# Fitting a Minibinder to a Sigma Factor Domain

How can a small protein cover a surface on which greasy and charged side chains sit side by side? Burying hydrocarbon is usually rewarding, but burying a charge without a partner is costly. This site posed that problem, with leucines, valines and isoleucines lying among arginines on a largely helical surface. The target was an RNA polymerase sigma factor 70 region 4 type 2 domain-containing protein from Streptomyces.

Target sequence: MASWVDARGAYRMVLERIVLLSDKQREVMGRCAIAGQPLGDAAKEMGIKAATARVHLCRARQALEDVHEQLRELGVIDTSEGRQ

Starting 71-residue minibinder: KRKKRLKLFDIHLRTAPAESDEELDEILEELLELMDENFDDEEIEAAEEAAGGGDGKYKQSIYLLFRMFFS

A model of the two together, with the target as the first chain:
Amino acid sequence: MASWVDARGAYRMVLERIVLLSDKQREVMGRCAIAGQPLGDAAKEMGIKAATARVHLCRARQALEDVHEQLRELGVIDTSEGRQ
Amino acid sequence: KRKKRLKLFDIHLRTAPAESDEELDEILEELLELMDENFDDEEIEAAEEAAGGGDGKYKQSIYLLFRMFFS
């Protein structure tokens, strides 16, 4: 497999995908996944329903999972995990 | 601890995209500094060893970011 994506390019891919998240997706991700804030508390502080916050978090995680898969397939972050 | 991780995300990851390699490097350096505050020394050392030398800081940052997102 070609390895034209170096570590800098892989890092850029992750950052660019985070930027493409909506503002609410990014905020819920930062509060809940990164800072560990309970989802209900995050929703309350953001002024949205808990179910809405859960959808934002799910969508944000899916987007990052997609990038993780791309980097794994390119061999940048997991050279031994080609078995799927 | 939660405030530091929220500050990391809110300040550094919301200001992307980087338009140039210089901007990307600046974001990387600040991100790594904040990650030192949020991960144990053993976790940082493991990420550094897995990332290797040279451009390993980018791989270290990727490894730690995904660890935060999926752990």

Every structure and binding outcome here came from computer prediction, and none was measured. Each design was compared with the baseline, meaning the best binder up to that point, and all replacements were in the binder.

## 1. M68D

M68D underperformed in silico, and the starting binder remained the baseline. Met68, in the binder's fourth helix, had rested against target Ile34. With aspartate there, the model could not place the binder reliably, so no new contacts could be read. Putting a charge beside a hydrocarbon may have carried a cost in this setting.

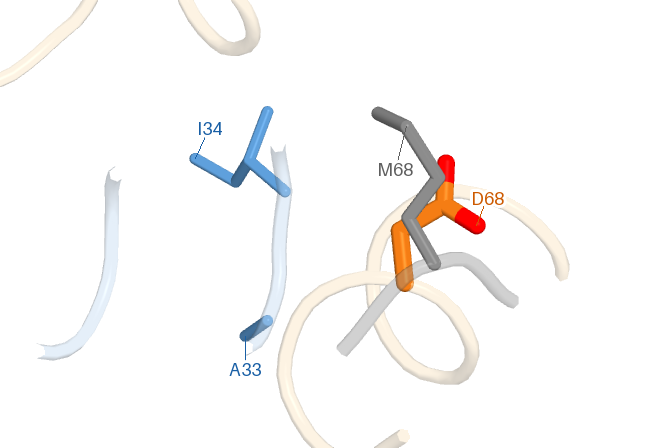
M68D near target Ala33 and Ile34, with the old side chain gray, the new one orange and target residues blue. The close-ups each come from a single predicted structure, whose polar contacts are dashed; the text follows the consensus of the predictions, so the two can differ.

## 2. L6M, F9W, F69I, S71N

Together, L6M, F9W, F69I and S71N were predicted to strengthen binding and became the baseline. In the binder's first helix, the larger Trp9 kept phenylalanine's contacts with target Met29, Gly30 and Ile34 and added Ile18 and Arg26, while Met6 reached Gly30 as well as Ala35.

Binder Ile69 gave up target Ile18 and Ile34, kept Met29 and Leu64, and made a backbone hydrogen bond to Arg61. Position 71 stayed uninvolved. Tryptophan may have covered what position 69 vacated, though no replacement was tested alone.

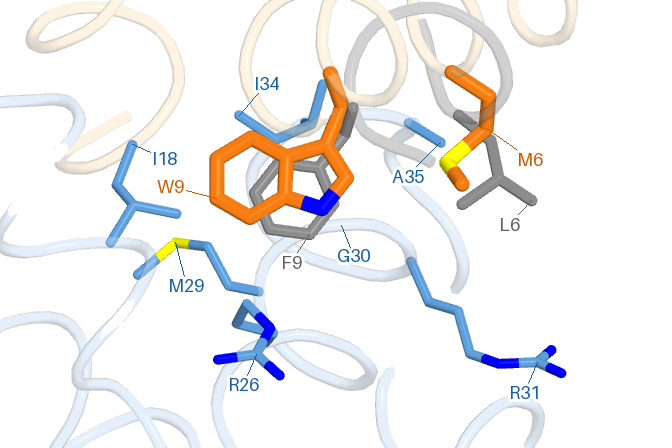
F9W and L6M beside target Ile18, Arg26, Met29, Gly30, Ile34 and Ala35.

## 3. L28H

The calculation favored L28H, which was carried forward. In the baseline, Leu28 of the binder's second helix had no lasting contact with the target, whereas histidine lay against target Tyr11. A flat, partly polar ring plausibly suited the tyrosine better than a branched hydrocarbon did, although contacts elsewhere also shifted.

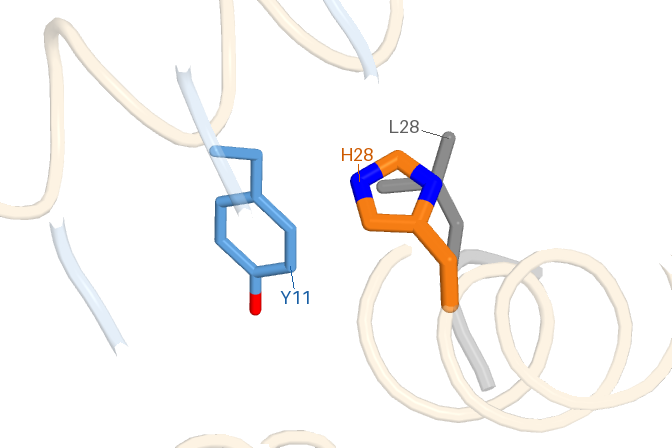
L28H next to target Tyr11.

## 4. R2I, T15I, P17Y, L24F

The combination of R2I, T15I, P17Y and L24F outperformed the baseline in silico and replaced it. Binder Tyr17 reached target Val19, which proline had not steadily touched in the baseline. Ile15 kept target Tyr11 and Leu15, Phe24 kept Arg8, Tyr11 and Arg12, and Ile2 kept Ala35 but lost Gln37. The shared gain may have come from presenting more nonpolar surface to largely the same partners.

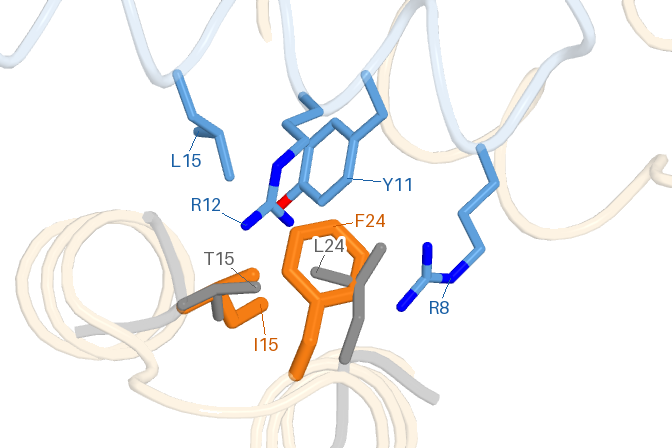
L24F and T15I with target Arg8, Tyr11, Arg12 and Leu15.

## 5. M68D

On this baseline, M68D left predicted binding essentially unchanged and was not adopted. Binder Asp68 touched target Ile34, as methionine had. The replacement that was disfavored in design 1 was now tolerated, perhaps because the intervening changes held the complex together without the methionine.

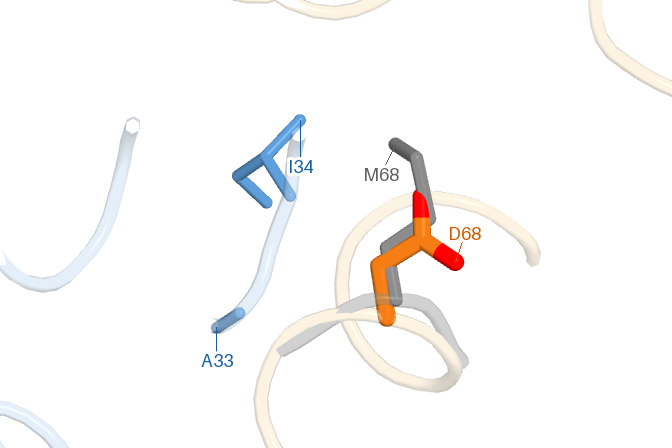
M68D beside target Ala33 and Ile34.

## 6. M6F, D21A, Y58I, R67L

M6F, D21A, Y58I and R67L were predicted to destabilize the complex severely, so the baseline stood. Binder Ala21 touched target Trp4 but could not make aspartate's salt bridge to Arg8. Ile58 kept only target Ala7, where tyrosine had also covered Arg8 and Tyr11. Phe6 lost target Gly30, and position 67 stayed off the interface. Stripping partners from Arg8 was a plausible cause.

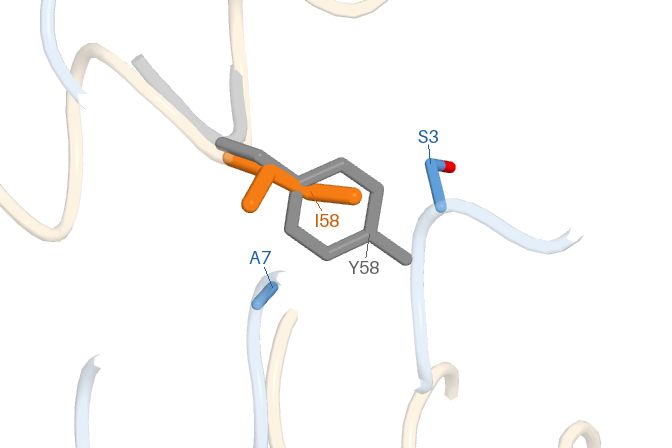
Y58I near target Ser3 and Ala7, with the old binder laid onto the new pose.

## 7. R5I

R5I was disfavored by the calculation and dropped. At this position in the binder's first helix, isoleucine touched target Ile34 and Ala35 just as arginine had. Neighboring contacts rearranged in both directions without clearly explaining the result. Hydrophobic partners, it seemed, did not guarantee that a more hydrophobic side chain would help.

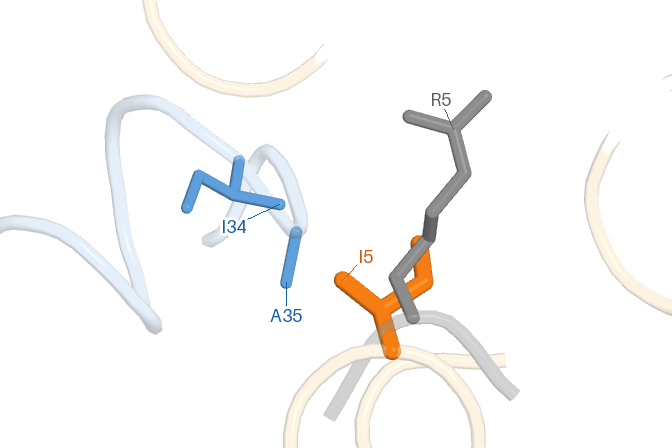
R5I against target Ile34 and Ala35.

## 8. I2T, L13Y, Y58F, L65W

With I2T, L13Y, Y58F and L65W, the design underperformed badly in silico and was set aside. No reliable arrangement of the complex emerged. Previously, binder Ile2 had touched target Ala35, Leu13 had met Arg26, and Tyr58 had covered Ala7, Arg8 and Tyr11. Binder Leu65 had only grazed target Tyr11, Val14, Leu15, Ile18 and Ile34. Tryptophan may have overfilled that space, but the other replacements could also have contributed.

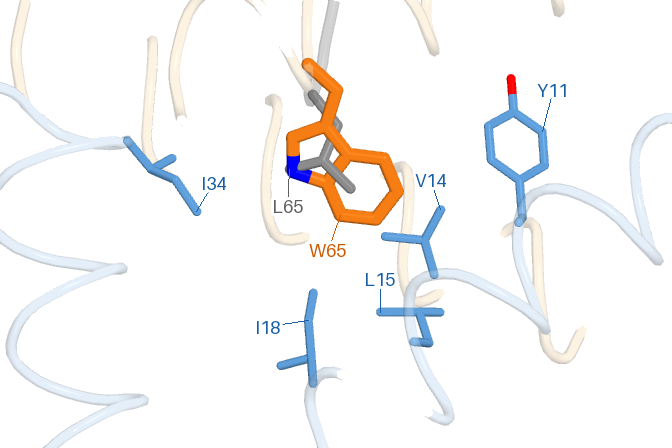
L65W among target Tyr11, Val14, Leu15, Ile18 and Ile34.

## 9. L65I

L65I alone was predicted to weaken binding, and leucine stayed. Binder Ile65 brushed only target Val14 and Ile34, losing the light contacts with Tyr11, Leu15 and Ile18. Because these side chains are isomers, shape was the likely issue: isoleucine branches nearer the backbone and suits a helix less well.

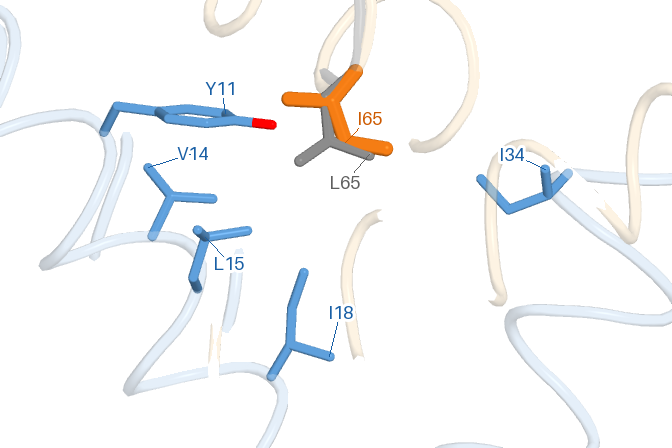
L65I amid target Tyr11, Val14, Leu15, Ile18 and Ile34.

## 10. I2V, L31Y, K59L, F66N

The calculation strongly disfavored I2V, L31Y, K59L and F66N, and none was kept. Phe66, in the binder's fourth helix, had lain against target Val14, Leu64 and His68, but asparagine retained only His68. Binder Leu59 added target Val76, while positions 2 and 31 kept their partners. A small amide probably covered the hydrophobic patch poorly.

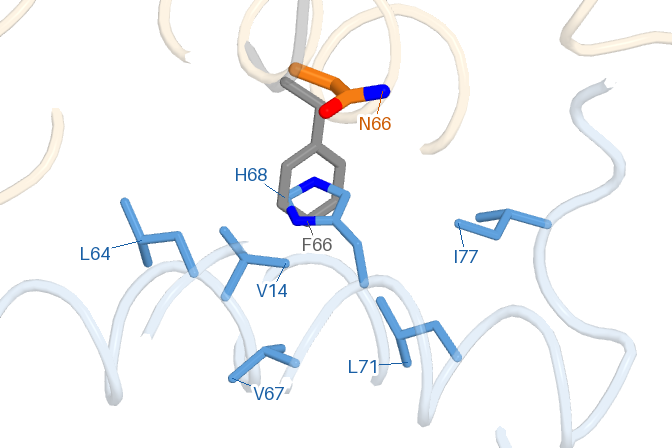
F66N with target Val14, Leu64, His68 and neighboring residues.

## 11. F24W

F24W underperformed in silico, leaving phenylalanine in place. The larger ring still met target Arg8 and Tyr11 but lost Arg12, and binder Tyr58 lost its own contact with Tyr11. The extra bulk may have disturbed the close arrangement of rings around that target tyrosine.

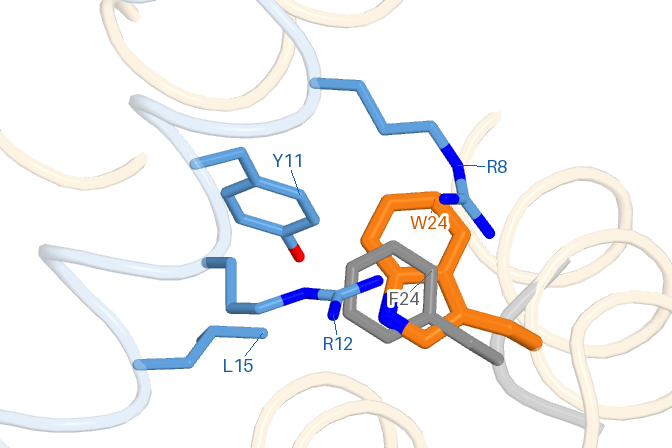
F24W beside target Arg8, Tyr11, Arg12 and Leu15.

## 12. D25A, Y58H, L65A, F66R

A large loss of binding was predicted for D25A, Y58H, L65A and F66R, which were discarded. The model found no dependable docking. The set removed binder Asp25's salt bridge to target Arg8, shrank the side chains facing Tyr11, and put a charge where Phe66 had met target Val14 and Leu64. Any of these could have mattered.

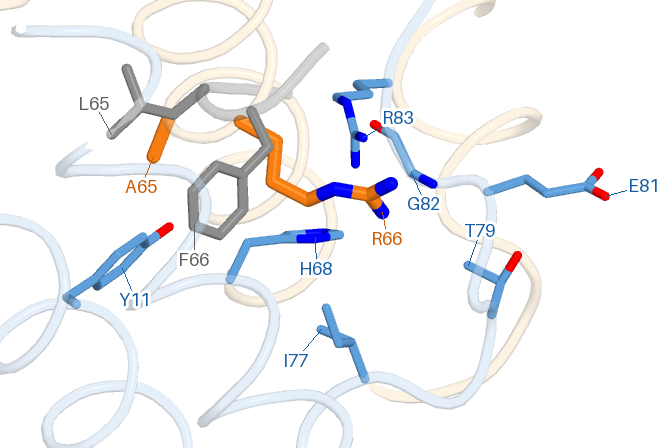
F66R and L65A with target Tyr11, His68, Ile77 and nearby residues.

## 13. R5I, M6W, Y17H, L65I

R5I, M6W, Y17H and L65I fell far below the baseline in silico and were not retained. Binder Trp6 traded target Gly30 and Ala35 for Arg31, and His17 only skimmed Val19. Ile5 kept its partners, while Ile65 met only target Val14. R5I and L65I had each been disfavored alone, so their penalties may have accumulated.

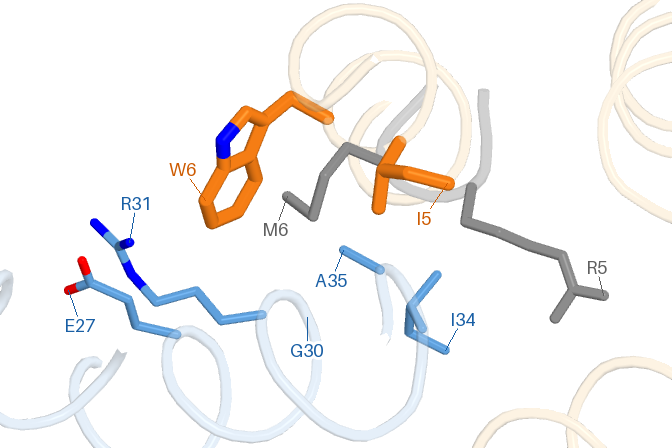
M6W and R5I along target Glu27, Gly30, Arg31, Ile34 and Ala35.

## 14. I15V, Y17W, F70V

I15V, Y17W and F70V were predicted to destabilize the complex, and the baseline held. Binder Phe70 had spanned target Leu64, Glu65 and His68, whereas valine scarcely reached Glu65. Val15 lost target Tyr11, and Trp17 kept Val19. The shortened side chains probably left target surface uncovered.

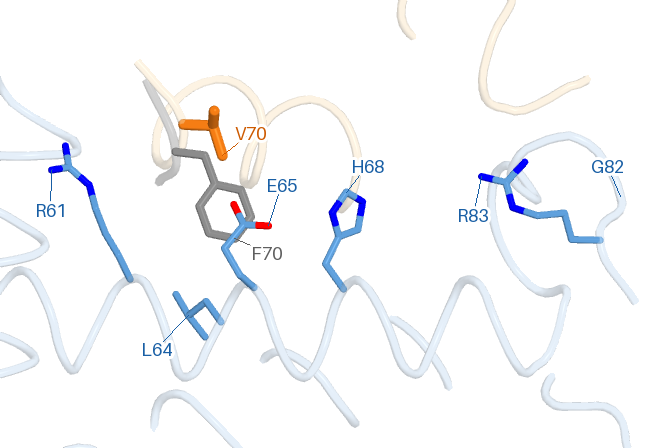
F70V near target Arg61, Leu64, Glu65 and His68.

## 15. I2R, D36E, F66L

I2R, D36E and F66L came out about level with the baseline in silico and were not adopted. Binder Leu66 kept target His68 but lost Val14 and Leu64. Arg2 added a hydrogen bond to the backbone of target Ala35, and position 36 made no steady contact. The gain may have offset the loss, or both may have been minor.

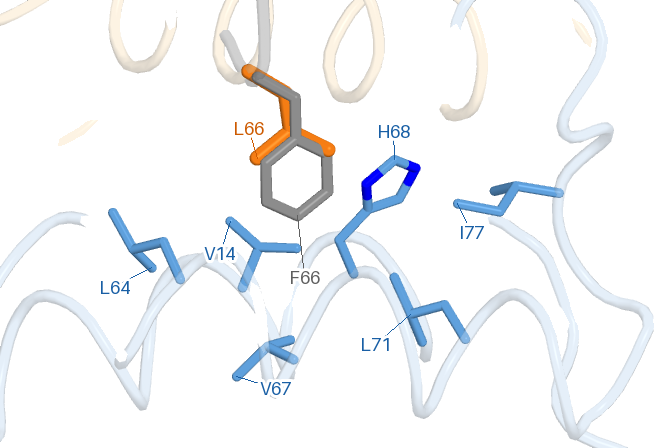
F66L facing target Val14, Leu64, His68 and their neighbors.

## 16. D21Y, D55P, F66L

The calculation disfavored D21Y, D55P and F66L, so they were dropped. Binder Tyr21 touched target Arg8 but could form no salt bridge, and Pro55 lost faint contacts with target Asp6 and Ala7. Leu66 again held only target His68. Since design 15 had tolerated F66L, suspicion fell on the lost charge pair or the proline in the loop.

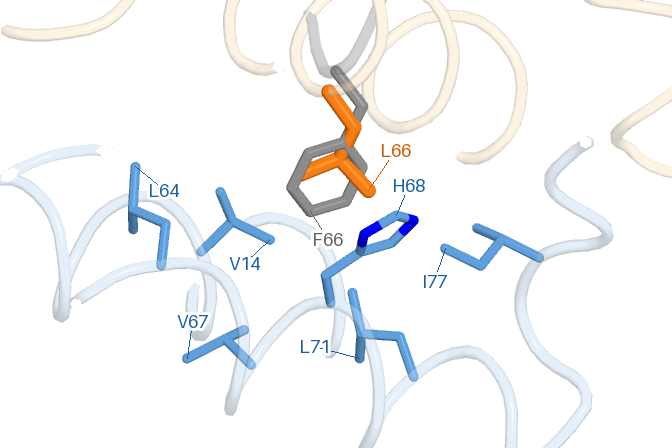
F66L near target Val14, Leu64, His68 and Leu71.

## 17. R5Q, A16P, F66M

Weaker binding was predicted for R5Q, A16P and F66M, leaving the baseline unchanged. Binder Gln5 lost target Ile34, and Met66 exchanged target Val14 and Leu64 for Leu71 while keeping His68. Pro16 still touched target Leu15, though proline can strain a helix. The individual contributions could not be separated.

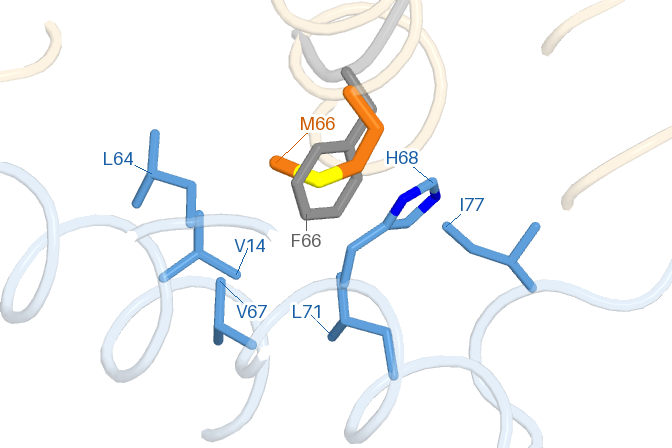
F66M with target Val14, Leu64, His68 and Leu71.

## 18. R5E, F66E, R67A

R5E, F66E and R67A were heavily disfavored in silico and were not kept. Binder Glu66 formed a hydrogen bond to target His68 but abandoned Val14 and Leu64. Glu5 hardly reached target Ile34, and position 67 remained uninvolved. The hydrogen bond apparently did not make up for charging a nonpolar patch and losing packing.

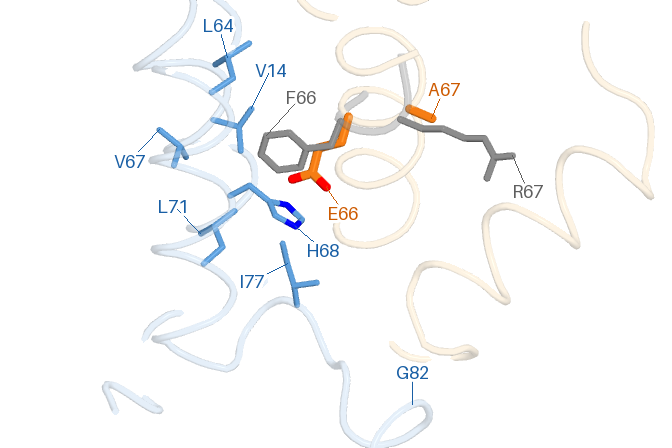
F66E and R67A near target Val14, Leu64, His68 and Ile77.

## 19. I2S, D10K, M68D

I2S, D10K and M68D were predicted to stabilize the complex and became the baseline. Binder Ser2 only brushed target Ala35, position 10 had no steady target contact before or after, and Asp68 still touched Ile34. Binder Met6 shifted from target Gly30 to Arg31. These contacts did not explain the gain. Because M68D alone had been neutral in design 5, the other replacements, or their combination with it, probably mattered.

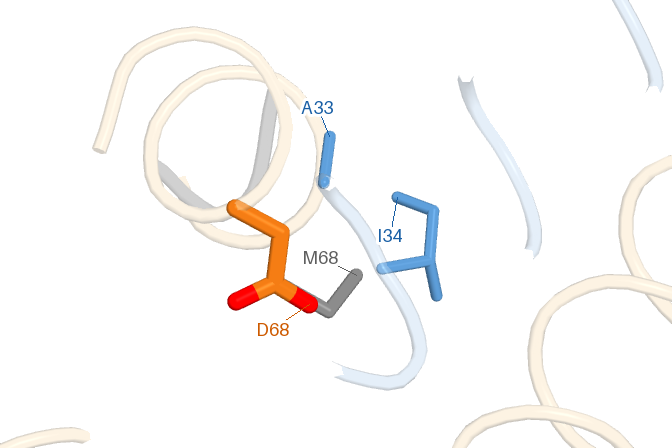
M68D alongside target Ala33 and Ile34.

## What the target asked of a binder

Design 19 was the best overall, carrying the replacements from designs 2, 3 and 4 along with its own. It far outperformed the starting binder in silico, and its interface was modelled with confidence.

Final sequence: KSKKRMKLWKIHLRIAYAESDEEFDEIHEELLELMDENFDDEEIEAAEEAAGGGDGKYKQSIYLLFRDIFN

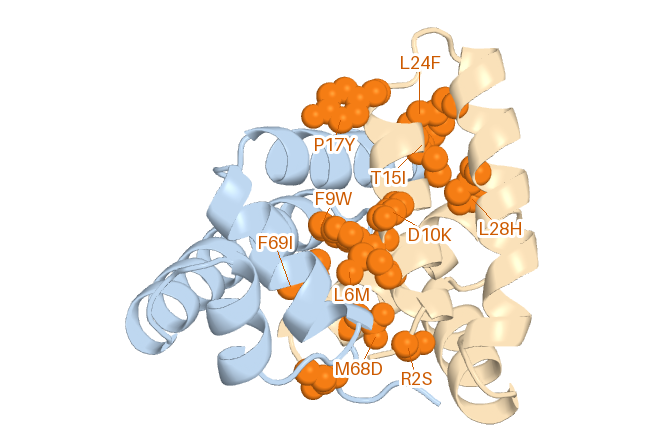
The whole final complex, with the target pale blue, the binder pale orange and side chains that differ from the start as orange spheres.

The predictions favored surrounding target Tyr11 with rings, supplied by binder His12, Phe24, His28 and Tyr58, and supported by Ile15 and Ile62. Next door, they favored acidic side chains at binder positions 21 and 25 to pair with target Arg8, with Asp21 also reaching Arg12.

Elsewhere they favored well-fitted hydrophobic cover: binder Trp9 across target Ile18, Met29 and Ile34, Tyr17 on Val19, and Phe66, Ile69 and Phe70 around Leu64. Much of this evidence came from grouped replacements. Single replacements supported arginine over isoleucine at binder position 5, histidine over leucine at 28, phenylalanine over tryptophan at 24, and leucine over isoleucine at 65.

The calculations disfavored designs that put polar or charged residues at binder position 66, removed the acids facing target Arg8, or shrank the rings at 58 and 70. Extra bulk was no general remedy, and the tolerance for aspartate at binder position 68 depended on the rest of the sequence.